# Fitting a helical minibinder to a Bacillus SLH domain protein

How can a small helical protein grip a surface that mixes aromatic rings, charged side chains and exposed loop backbone? Rings favor burial, while polar groups need new partners to replace the water they lose. That is the problem at this site on an SLH domain-containing protein from Bacillus.

Target sequence: MKKKILKVATALTIMGGIGLSAQGTTANAEVAVKQQQAAPVTFKDVPAGHWSYEAIQTLAEHEIMLGYGNGVFGFGHNVTREQVAALIYRALDLDEEFGEDEVLESPYNDIVDDNSTMFPFEVLAVTELGIFTGDENGNFRPKATLTRAEMAQVLTRAFGLKVQGPAGFKDVPKGHWAENAINAVGSNGISVGDGKGNFAPNMKVTREQYAQFLFNSMFK

Starting binder, 63 residues: MKKSDAEKFYSKKLEELKEKFKKSKDKEKSYHLMEDVLYLASAVPGGEKIVEELLKIFEEKFK

All structures and binding outcomes here come from computed predictions, not from measurements. Each design is made from the best one so far, called the baseline, and compared with it.

## Design 1: K2T/S4K

The starting binder has no reliable predicted placement, so K2, in its opening loop, and S4, in helix 1, have no assignable contacts. What comes of moving the lysine to position 4 and putting threonine at 2?

Result: The design scores above the start and becomes the baseline. T2 rests against target D101 and V103, while K4 grazes target E100. The pair may suit this acidic loop better, but neither mutation is tested alone.

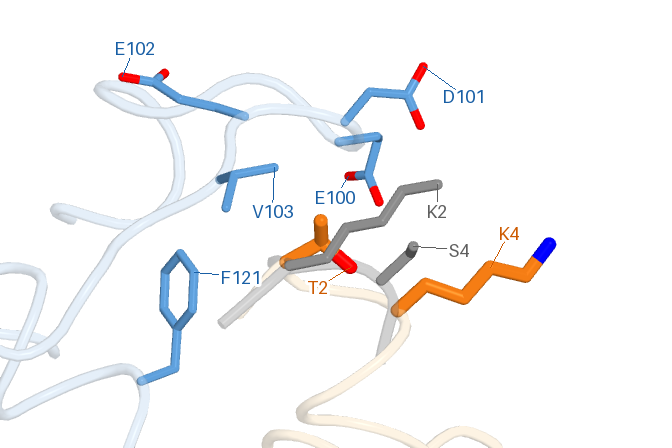
K2T/S4K near target E100, D101 and V103, with old side chains gray, new ones orange and target residues blue. Each close-up shows one of several predicted models, with close polar atoms joined by dashes; some don't hold up in repeat predictions, and the text doesn't count them.

## Design 2: M1K/M34N

Binder M1 lies against target P120 and F121 and shares a backbone hydrogen bond with L104. M34, in helix 2, brushes target Y68. How do polar replacements for both methionines fare?

Result: They score below the baseline. K1 keeps the backbone bond and gains a salt bridge to target D114 but loses F121. N34 packs against target Y68 and bonds to its backbone. The new polar contacts may not repay the loss of nonpolar surface, though either mutation could be responsible.

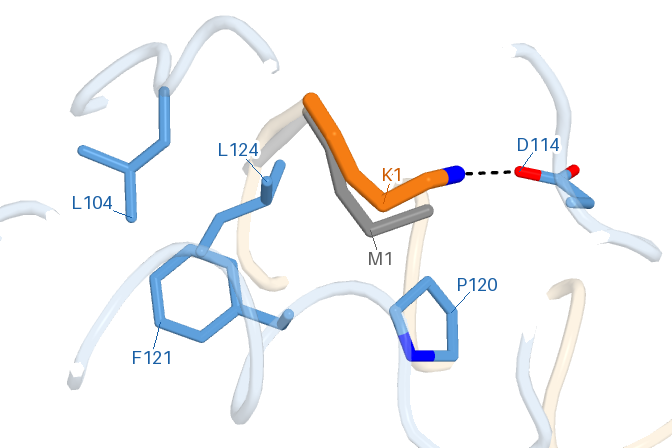
M1K beside target L104, D114, P120 and F121.

## Design 3: V44E

V44, in the binder loop after helix 2, makes no consistent contact with the target. Does a negative charge there matter?

Result: V44E scores below the baseline. E44 also stays off the target, while binder L40 loses target F119 and binder L55 meets N70. An indirect shift of the helices is possible, but the contacts give no clear cause.

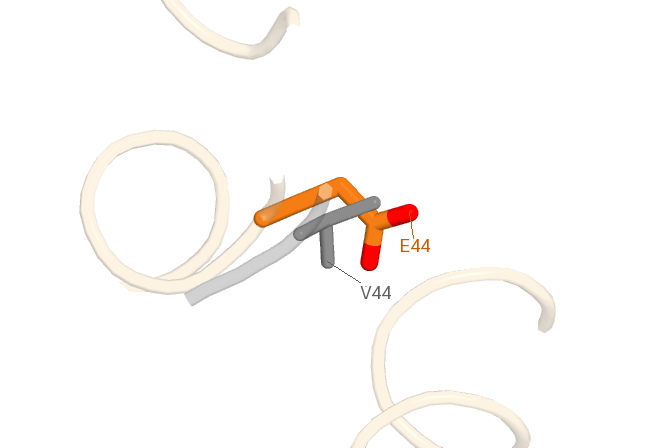
V44E, with no target residue near enough to draw.

## Design 4: S42Y

S42, in binder helix 2, only skims target R90. What does a large aromatic ring do here?

Result: The design scores level with the baseline, so serine stays. Y42 lies against the target's K2 and R90, and binder Y39 reaches target L66, but binder T2 leaves D101. The gains and the loss may cancel.

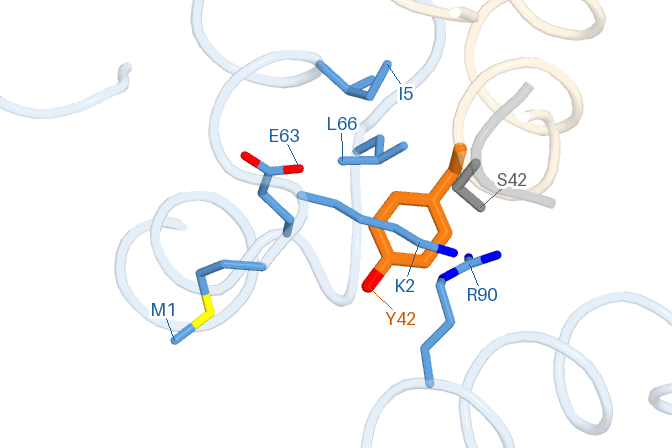
S42Y with target K2, L66 and R90.

## Design 5: E35L/E59T

Binder E35, in helix 2, sits against target Y68 and hydrogen-bonds to Q83. E59, in helix 3, has no regular target partner. What follows when both acids are replaced?

Result: This pair scores below the baseline, and the binder can no longer be placed with confidence. Losing E35 is the likelier cause, since leucine cannot supply its hydrogen bond, but the two effects are not separated.

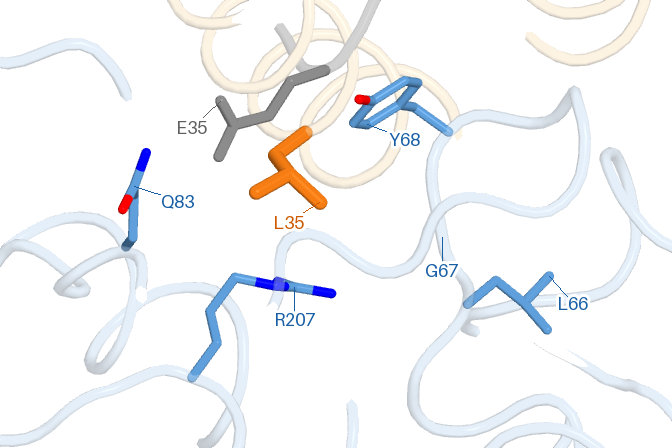
E35L with target Y68, Q83 and R207.

## Design 6: L38R

L38, in binder helix 2, leans on target L66. What happens when arginine takes the place of one of these paired leucines?

Result: L38R scores above the baseline and is carried forward. R38 still touches target L66 and hydrogen-bonds to the backbone of L66 and G67. Binder Y31 and E35 add bonds to the target backbone at G69 and L66, respectively, although binder F58 loses N70. Arginine probably suits this loop because its stem preserves packing while its tip donates hydrogen bonds to exposed carbonyls.

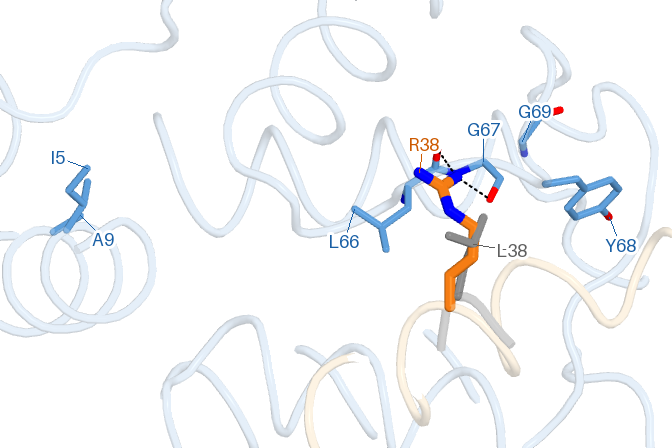
L38R beside target L66, G67, Y68 and G69.

## Design 7: E59D

In the new baseline, binder E59 lightly touches target N70. Does shortening this acid by one carbon make a difference?

Result: The two score about the same, and E59 remains. D59 touches target N70 just as lightly, suggesting that side-chain length matters little at this edge of the interface.

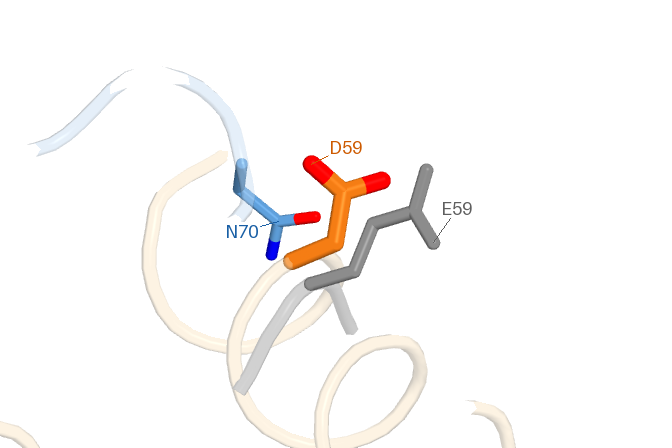
E59D near target N70.

## Design 8: A43K

A43, at the end of binder helix 2, has no lasting target contact. What is the effect of a long, positive side chain?

Result: A43K scores far above the baseline and is kept. K43 just reaches target E122, and binder Y39 now packs against that glutamate. Attraction between opposite charges may help seat the helix, though these small contact changes hardly explain so large a gain.

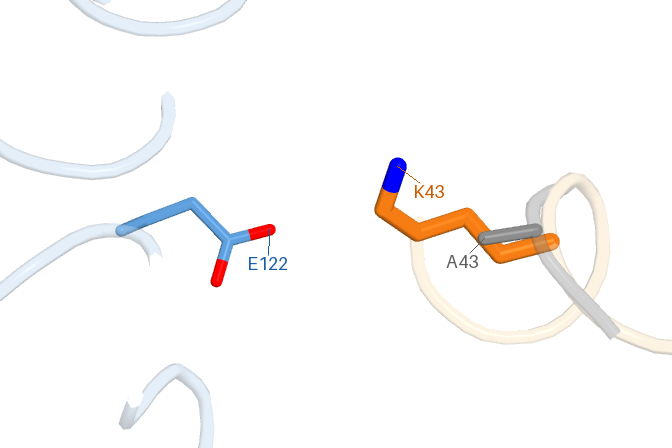
A43K near target E122.

## Design 9: Y10S

Y10, in binder helix 1, covers target P120 and hydrogen-bonds to E122. How does serine, a hydroxyl without the ring, compare?

Result: Serine scores below the baseline. S10 has no stable target contact, and gains elsewhere, including a salt bridge from binder K43 to target E122, do not compensate. The ring probably provides both packing surface and reach.

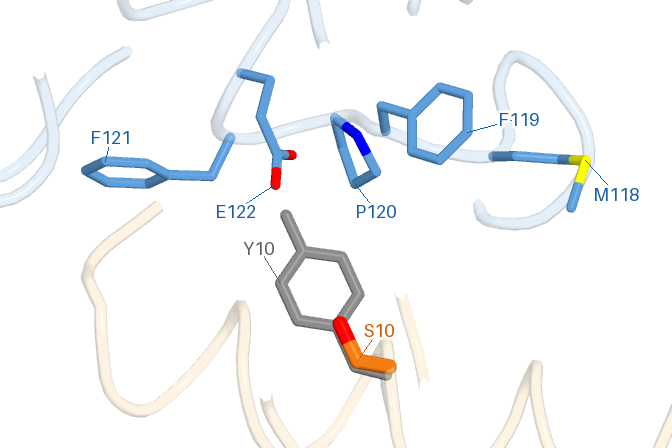
Y10S with target P120, F121 and E122.

## Design 10: Y39D

Y39, in binder helix 2, lies against target R90, F119 and E122, and hydrogen-bonds to the last. What does an acid do next to that arginine?

Result: The design scores far below the baseline. D39 forms a salt bridge with target R90 and still touches F119, but both links to E122 vanish. One ion pair seems a poor substitute for a broad ring, and target E122 may repel the new charge.

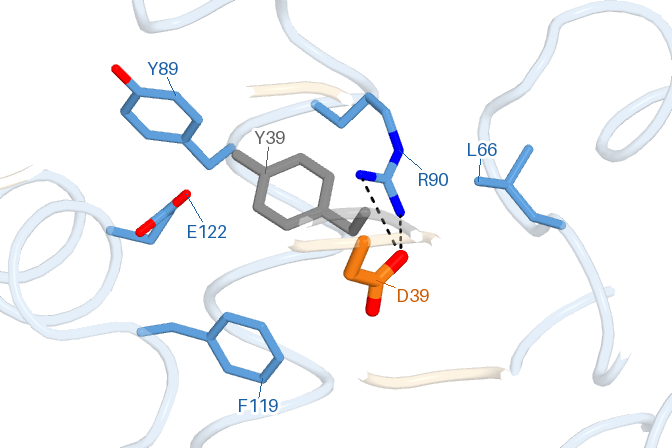
Y39D among target R90, F119 and E122.

## Design 11: Y10I/L55S

Binder Y10 engages target P120 and E122. L55, in helix 3, rests on target G69 and N70, with its backbone bonded to N70. What if the first becomes aliphatic and the second small and polar?

Result: Together they score below the baseline. I10 loses steady contact, and S55 only grazes target N70. Like serine, isoleucine may lack the reach needed at position 10, but the lost packing at 55 could also account for the drop.

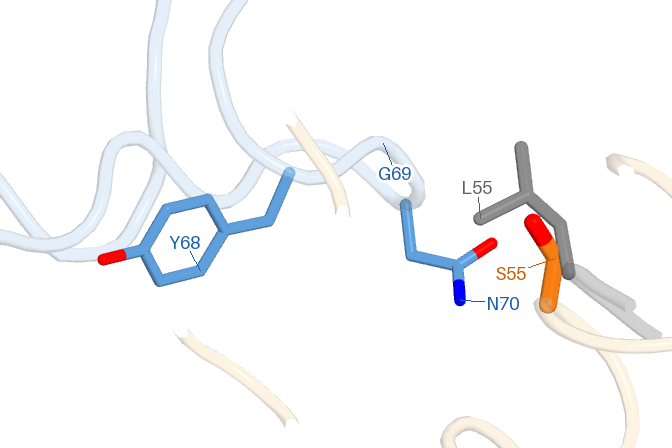
L55S beside target Y68, G69 and N70.

## Design 12: M34L

Binder M34 now packs against target Y68. How does leucine, similar in size and also nonpolar, perform?

Result: M34L scores far below the baseline. L34 still meets target Y68, yet hydrogen bonds from binder Y31 to target G69 and from binder L55 to target N70 disappear. Leucine, like the earlier asparagine, is branched, so methionine's flexible, unbranched chain may be what lets its neighbors settle against this loop.

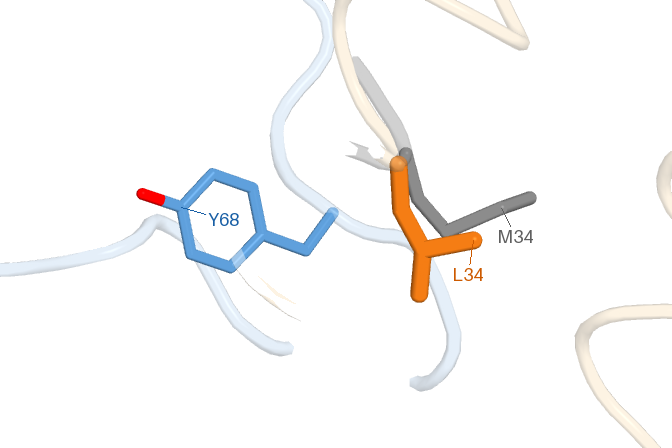
M34L next to target Y68.

## Design 13: D36G

D36, in binder helix 2, hydrogen-bonds to target Q83 and packs with Q83, M118 and F119. What comes of removing a charged side chain from this partly oily setting?

Result: Glycine scores below the baseline. G36 loses target Q83 and keeps only faint contact with M118 and F119. The missing bond and packing probably matter, and glycine may also loosen the helix.

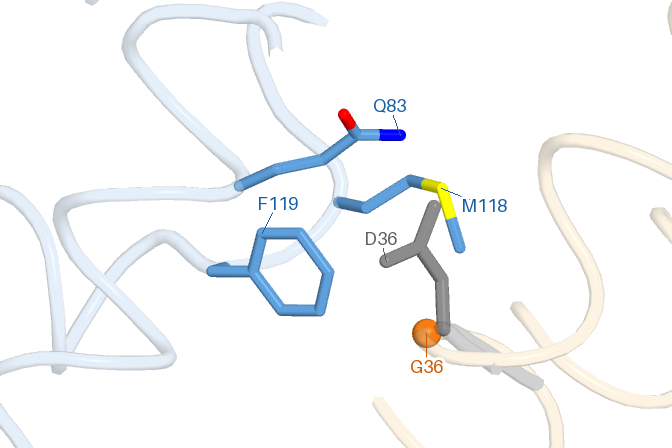
D36G with target Q83, M118 and F119.

## Design 14: A6W

A6, in binder helix 1, sets its methyl group against target F121. What does tryptophan's much larger surface bring?

Result: A6W scores far below the baseline. W6 touches target D113, D114, P120, F121 and L124, but binder M1 loses target F121, T2 loses V103, and K3 loses its salt bridge to E100. Despite new links from binder K4, the bulky ring appears to push the N-terminus into a poorer arrangement.

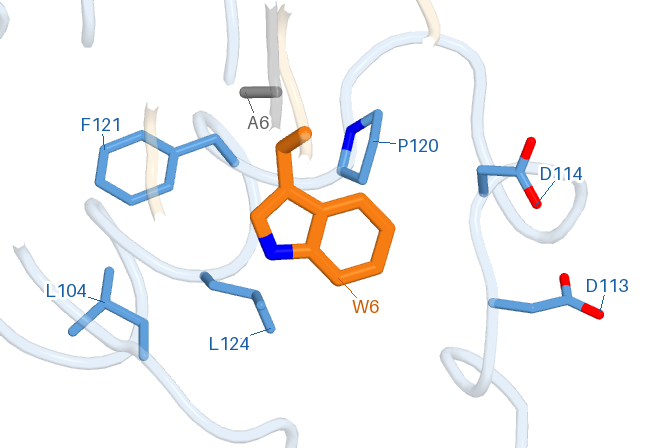
A6W among target D113, D114, P120, F121 and L124.

## Design 15: T2I/K12E

Binder T2 contacts target V103, and K12, in helix 1, forms a salt bridge with target D114. How does a more hydrophobic loop residue combine with a charge reversal?

Result: The combination scores far below the baseline. E12 has no steady partner, and I2 takes over binder M1's contacts with target L104, P120 and F121. This one-residue slip, repulsion from target D114, or both could be the cause.

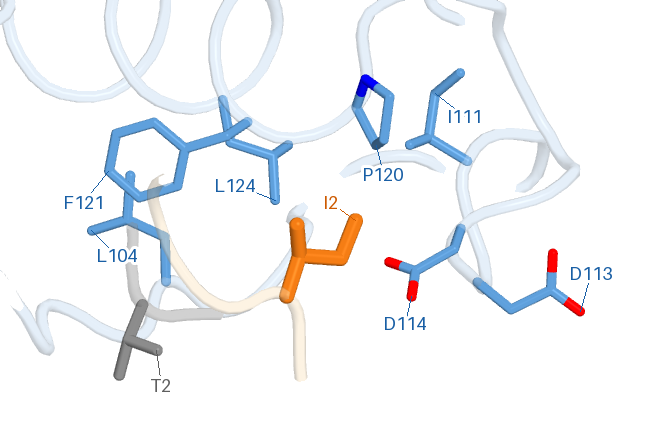
T2I near target L104, P120, F121 and L124, with the old binder overlaid on the new pose.

## Design 16: Y31L

Y31, in binder helix 2, nestles against target Y68 and V72 and hydrogen-bonds to the backbone of G69. Where does a purely nonpolar side chain leave the design?

Result: It scores far below the baseline. L31 retains both packing partners but cannot make the bond to target G69, and binder L55 loses its bond to N70. Tyrosine's ring and hydroxyl probably help align the binder along this loop.

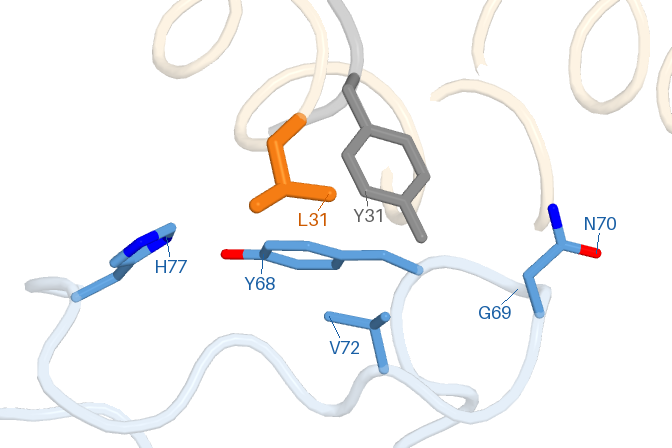
Y31L beside target Y68, G69, N70 and V72.

## The final design: K2T/S4K/L38R/A43K

Design 8 is the best overall. It scores far above the start, and its interface is predicted with confidence.

Final sequence: MTKKDAEKFYSKKLEELKEKFKKSKDKEKSYHLMEDVRYLASKVPGGEKIVEELLKIFEEKFK

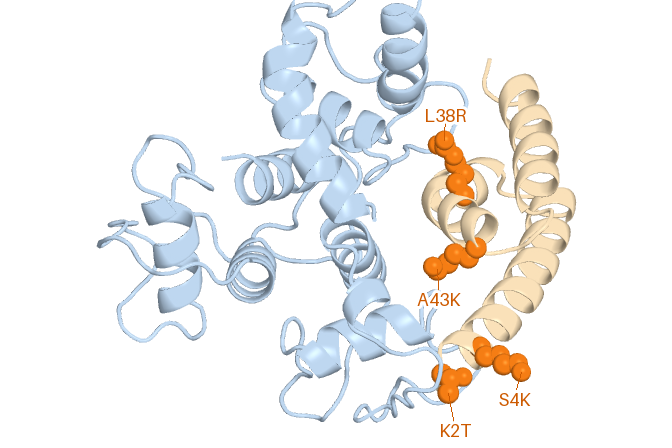
The whole final complex, with the target pale blue, the binder pale orange and the side chains changed from the start as orange spheres.

## What this target wants from a binder

Along the target loop from M65 to V72, the predictions favor side chains that both pack and hydrogen-bond to backbone: binder Y31, E35 and R38. E35 also pairs with target R90 and R207, while flexible M34 and nonpolar L55 add packing.

Around target M118 to E122, they favor tyrosines at binder positions 10 and 39, a small residue at 6, and an aspartate at 36 that also reaches target Q83. Lysines face the target's acids: binder K3 at D95 and E100, K12 at D114, and K43 near E122. The binder's M1 and T2 hold its N-terminus against target L104 and V103.

The predictions disfavor bulk at binder position 6, branching at 34, glycine at 36, acids at 39 or 44, and loss of the tyrosines at 10, 31 or 39. Extra contacts alone do not ensure better predicted binding, so judge each mutation also by what its neighbors keep or lose.